# Shaping an antibody against an ArnR1-like protein

The target is an ArnR1-like winged helix-turn-helix domain-containing protein from a Candidatus Bathyarchaeota archaeon.

Target sequence: MSIEEPIMDAISRILSKLADGLDEDTVSSDNDSSKFIPILLRLGLLEIRRVGGRNVYVTSVRGKVLLEEYGSFKKSFSNIG

Starting antibody Fv: VH: EVQLVESGGGLIQPGGSLRLSCAASGLTSSSNVMSWVRQAPGKGLEWVSVIFSIQLAFYADSVKGRFTISRDNSKNTLYLQMNSLRAEDTAVYYCARFPPGDLSWGQGTLVTVSS VL: DIQMTQSPSSLSASVGDRVTITCQASQDIGDDLNWYQQKPGKAPKLLIYDADKLKTGVPSRFSGSGSGTDFTFTISSLQPEDIATYYCQQTYVIILTFGQGTRLEIK

The site is largely helical. In the starting design, the heavy chain covers target V65, L66, E69 and Y70, and both chains reach M8, F73 and F77. Numbering is sequential along each chain, not by an antibody scheme. Every structure and outcome here is computed, and none is measured in a lab.

## Heavy-chain N32R+L56V

Is this candidate predicted to be less sticky toward the target?

Prediction: Yes, less sticky, so the start remains the running best. Heavy-chain N32 makes a backbone hydrogen bond to target E69, and heavy-chain L56 rests against target M1, I3 and L66. The candidate cannot be placed reliably, so its contacts are unknown.

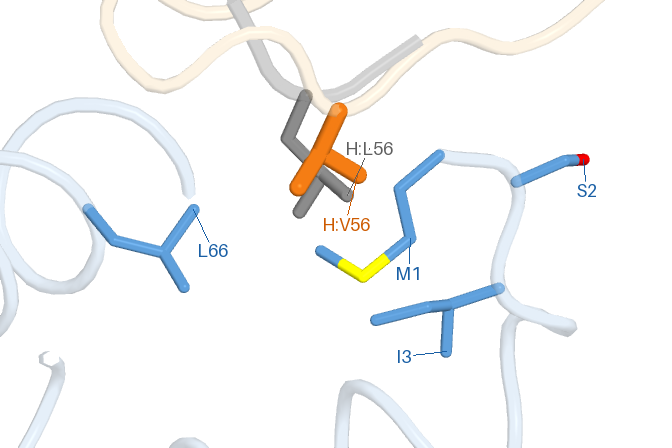
Heavy-chain L56V, with the old side chain gray, the new one orange, and target M1, S2, I3 and L66 blue. Each close-up shows one of several predicted models, with close polar atoms joined by dashes; the text goes by what most predictions agree on, which may be fewer bonds.

## Heavy-chain S30K+S31Y

What do these mutations do to the modelled interaction?

Prediction: Nothing notable, and they are not kept. Heavy-chain K30 only grazes target E69, as serine does. Heavy-chain Y31 settles against target V65 and E69, but light-chain N34 and L46 lose target F77, possibly cancelling any benefit.

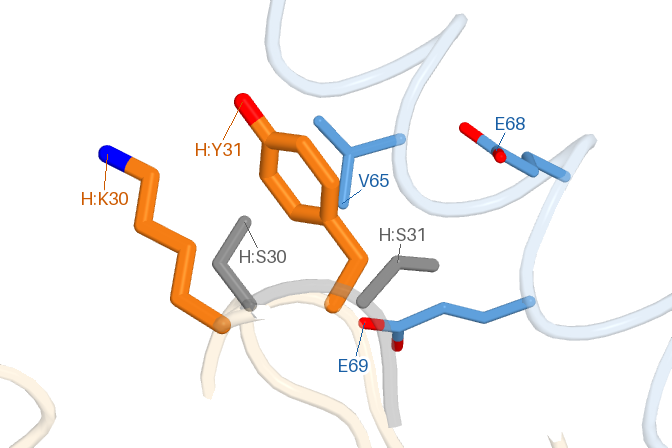
Heavy-chain S30K+S31Y with target V65, E68 and E69.

## Heavy-chain S31R+F98H

If these mutations are made, does predicted binding suffer?

Prediction: No, it improves, and this becomes the running best. Where serine hardly reaches, heavy-chain R31 lies against target V65 and forms a salt bridge with E68. Heavy-chain H98 keeps target F73 but loses F77. The new charge pair plausibly helps, though neither mutation is tested alone.

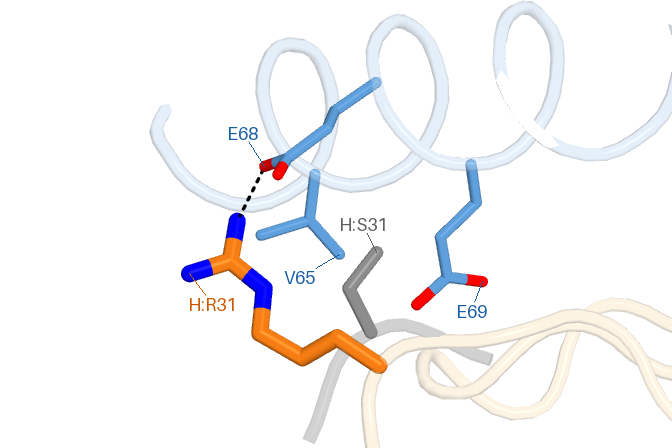
Heavy-chain S31R with target V65, E68 and E69.

## Heavy-chain D102E + light-chain V93R

Is this pair tolerated without loss of computed affinity?

Prediction: Yes, with affinity about unchanged, and the running best stays. Heavy-chain E102 newly reaches target F77 and I80. Light-chain R93 keeps target E5 and adds a salt bridge to D9. These extra contacts bring no evident gain.

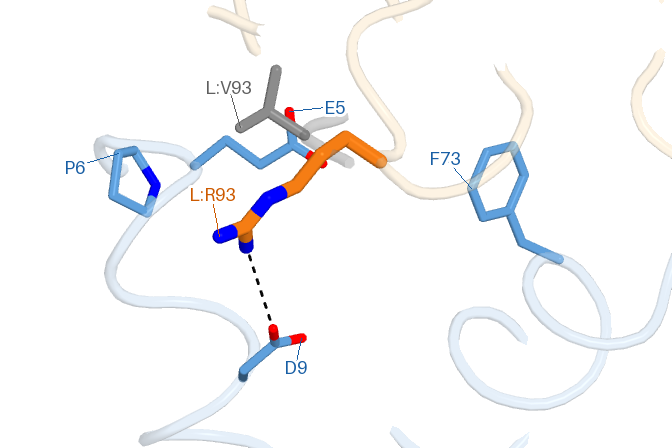
Light-chain V93R with target E5, P6, D9 and F73.

## Heavy-chain S53D + light-chain T56K

Does this pair raise, lower or preserve predicted binding?

Prediction: It lowers it and is dropped. Heavy-chain S53 hydrogen-bonds to target E69 through both backbone and side chain. Aspartate keeps only the backbone bond and sets one negative charge beside another, which probably repels, and the binder shifts. Light-chain position 56 makes no stable contact either way.

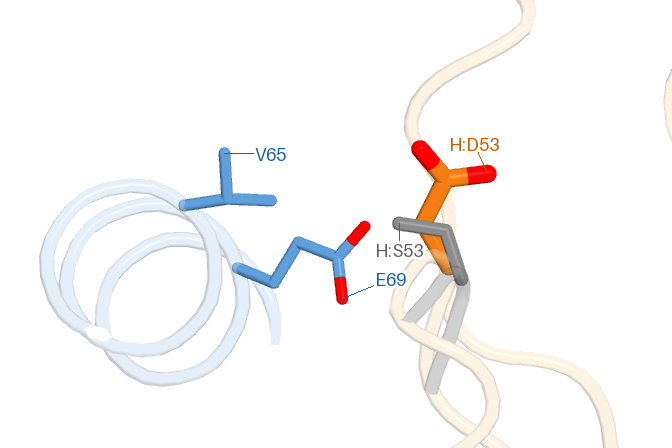
Heavy-chain S53D with target V65 and E69.

## Light-chain Q89M+I94Q

What is the likely effect of these mutations?

Prediction: Likely no real change, so neither is kept. Light-chain I94 touches target E5, M8, Y70 and F73, whereas glutamine retains only M8. The binder resettles and light-chain M89 gains target F77, which may compensate.

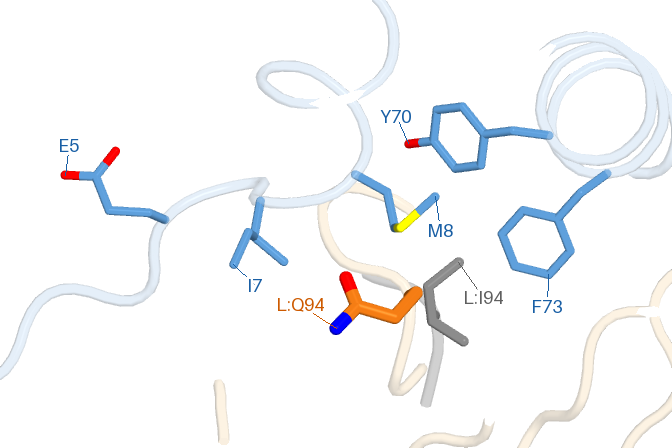
Light-chain I94Q with target E5, M8, Y70 and F73.

## Heavy-chain I54V + light-chain V93D

Does the modelled binder become less sticky with this pair?

Prediction: No, it becomes stickier, and both mutations carry forward. Heavy-chain V54 keeps target V65 and L66 and makes a backbone hydrogen bond to R62. Light-chain D93 leaves target E5 and just brushes P6. The binder moves, bringing heavy-chain F52 onto target M8 and heavy-chain F58 onto target I7, so the gain may reflect better overall seating.

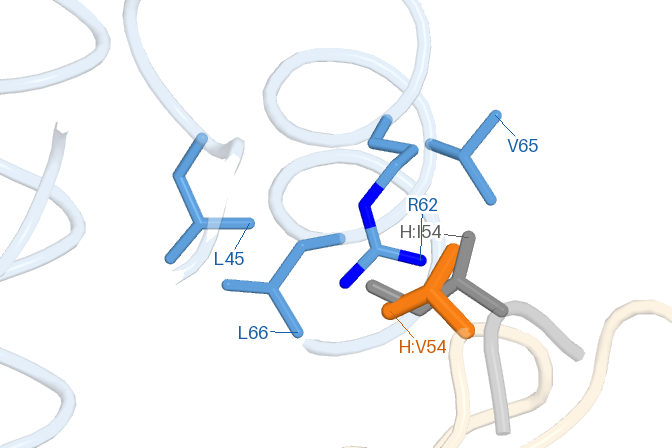
Heavy-chain I54V with target L45, R62, V65 and L66.

## Light-chain D32Y+I95R

What happens to the computed interaction here?

Prediction: It tightens, giving a new running best. Light-chain Y32 leans on target K74, which aspartate scarcely meets, while light-chain position 95 has no lasting contact before or after. An aromatic ring suits lysine's hydrocarbon stem, but an indirect effect of the arginine is also possible.

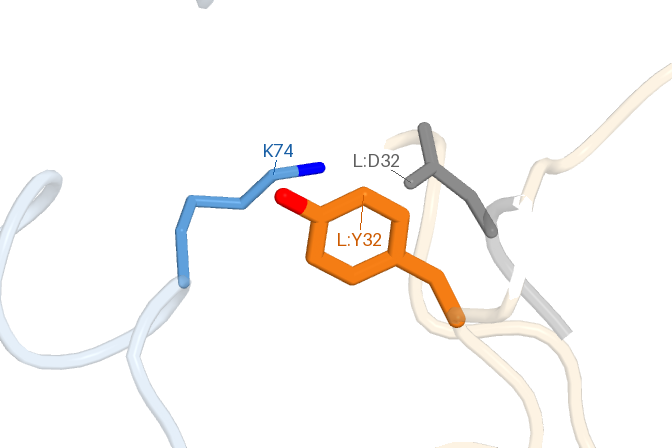
Light-chain D32Y with target K74.

## Heavy-chain F58A + light-chain Y32A

Would binding be expected to suffer with these alanines?

Prediction: Yes, severely, and the pair is dropped. Heavy-chain A58 gives up target I7 and M8, and light-chain A32 gives up target K74. The binder shifts, and new backbone bonds from heavy-chain A57 to target M1 and I3 apparently cannot replace the aromatic packing.

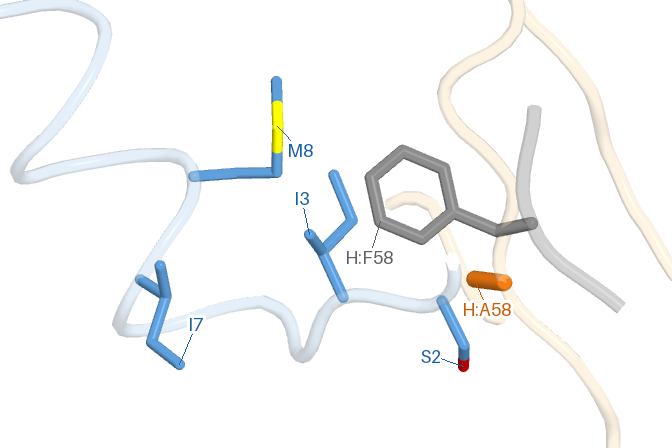
Heavy-chain F58A with target S2, I3, I7 and M8.

## Heavy-chain R31K+N32D

Are these mutations tolerated without loss of predicted affinity?

Prediction: No, affinity is lost, and the running best stands. Heavy-chain K31 keeps the salt bridge to target E68 but leaves V65, and heavy-chain D32 loses the backbone bond to target E69. Heavy-chain P99 and P100 also lose their packing. An acid near target E69 may again be unwelcome.

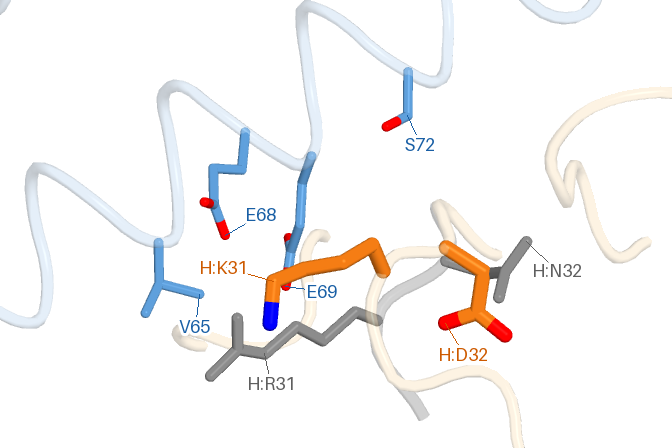
Heavy-chain R31K+N32D with target V65, E68, E69 and S72.

## Heavy-chain P99L + light-chain D93L

Is modelled binding raised, lowered or preserved by these leucines?

Prediction: It is lowered sharply, so neither is kept. Heavy-chain P99 nestles against target S76 and F77, while leucine only skims S76. Light-chain position 93 trades target P6 for E5, and the binder shifts, undoing heavy-chain F52's contact with target M8. Proline's rigid ring may help shape its loop.

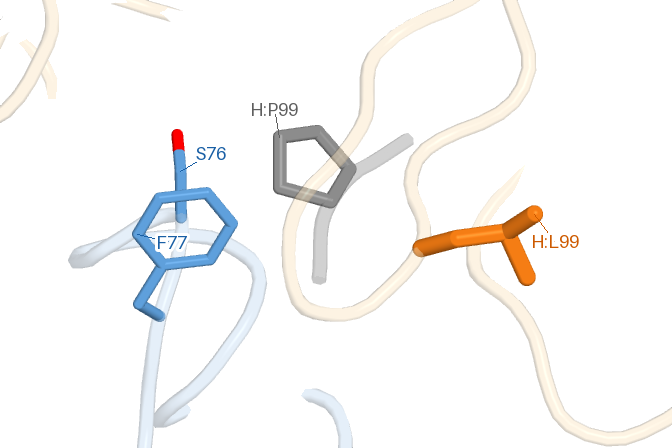
Heavy-chain P99L with target S76 and F77.

## Heavy-chain P99S + light-chain Q27S

What effect are these serines likely to have?

Prediction: Likely a loss in binding, and they are set aside. Heavy-chain S99 lets go of target S76 and F77, and light-chain S27 loses glutamine's hydrogen bond to the target E4 backbone. New hydrogen bonds from heavy-chain H98 and G101 to target S76 seem insufficient to compensate.

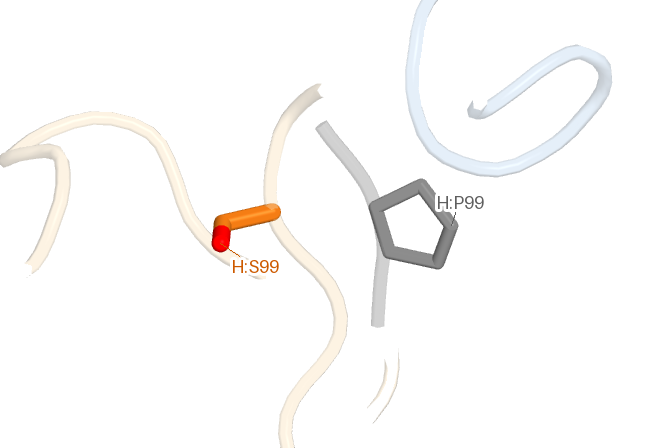
Heavy-chain P99S, with the old binder laid onto the new pose and no target residue near enough to draw.

## Light-chain D50L+D93V

Is this candidate expected to be less sticky?

Prediction: Yes, less sticky, so the running best is unchanged. Light-chain L50 exchanges a hydrogen bond to target S76 for packing against K75, and light-chain V93 loses target P6. The binder moves, and heavy-chain N32 loses its bond to target E69. Either mutation could be responsible.

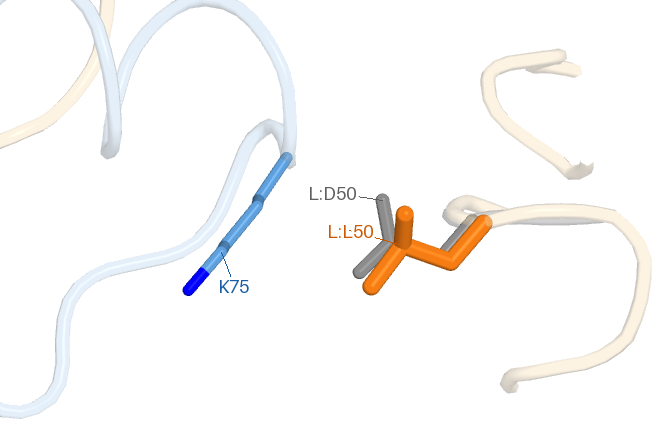
Light-chain D50L with target K75, the old binder laid onto the new pose.

## Heavy-chain F52N+G101N

What does this pair do to the predicted interaction?

Prediction: It loosens it greatly and is dropped. Heavy-chain F52 spans target M8, L66, E69 and Y70, whereas heavy-chain G101 only grazes target F77. No dependable placement emerges for the candidate. Small, polar asparagine probably cannot replace the ring, though losing glycine could also strain its loop.

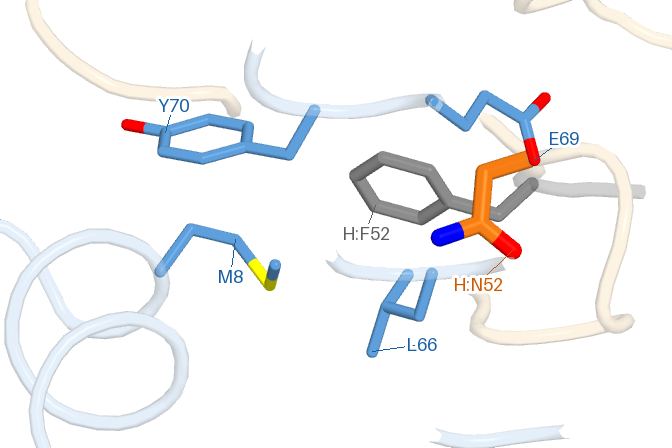
Heavy-chain F52N laid onto the earlier design's pose, with target M8, L66, E69 and Y70.

## Heavy-chain H98F + light-chain Y32D

If both starting residues return, does computed binding suffer?

Prediction: No, it holds about steady, and the running best stays. Heavy-chain F98 touches target F77 as well as F73, and light-chain D32 replaces packing against target K74 with a salt bridge. Both positions may accept either residue, or the two effects may offset.

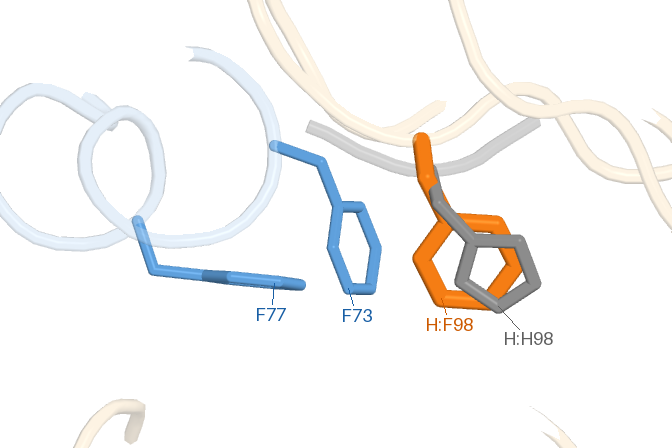
Heavy-chain H98F with target F73 and F77.

## Heavy-chain S31R+I54V+F98H with light-chain D32Y+V93D+I95R

The overall best carries these mutations. It is predicted to bind far better than the start, with a confidently modelled interface.

Final sequence: VH: EVQLVESGGGLIQPGGSLRLSCAASGLTSSRNVMSWVRQAPGKGLEWVSVIFSVQLAFYADSVKGRFTISRDNSKNTLYLQMNSLRAEDTAVYYCARHPPGDLSWGQGTLVTVSS VL: DIQMTQSPSSLSASVGDRVTITCQASQDIGDYLNWYQQKPGKAPKLLIYDADKLKTGVPSRFSGSGSGTDFTFTISSLQPEDIATYYCQQTYDIRLTFGQGTRLEIK

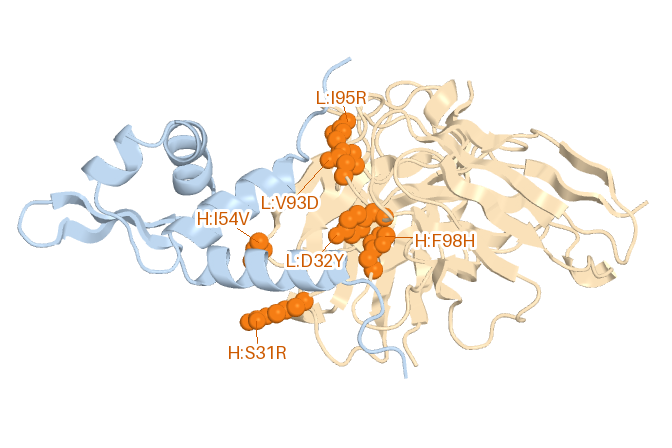
The whole final complex, target pale blue and binder pale orange, with side chains that differ from the start as orange spheres.

## What this target wants

Because the mutations come in pairs, preferences at single positions are inferences. The predictions favor aromatic rings at heavy-chain 52 and 58, over the patch formed by target I7, M8, L66 and Y70, with compact heavy-chain V54 beside target V65. Near acidic target E68 and E69, they favor arginine at heavy-chain 31 and neutral, polar residues at heavy-chain 32 and 53.

Along target K74 to F77, they favor heavy-chain P99, hydrogen-bonding light-chain D50, and a light-chain residue 32 that engages the lysine by ring or charge. Light-chain D93 accompanies the better designs, though its contacts do not explain why.

The predictions argue against acids beside target E69, shrinking the central aromatics and replacing heavy-chain P99.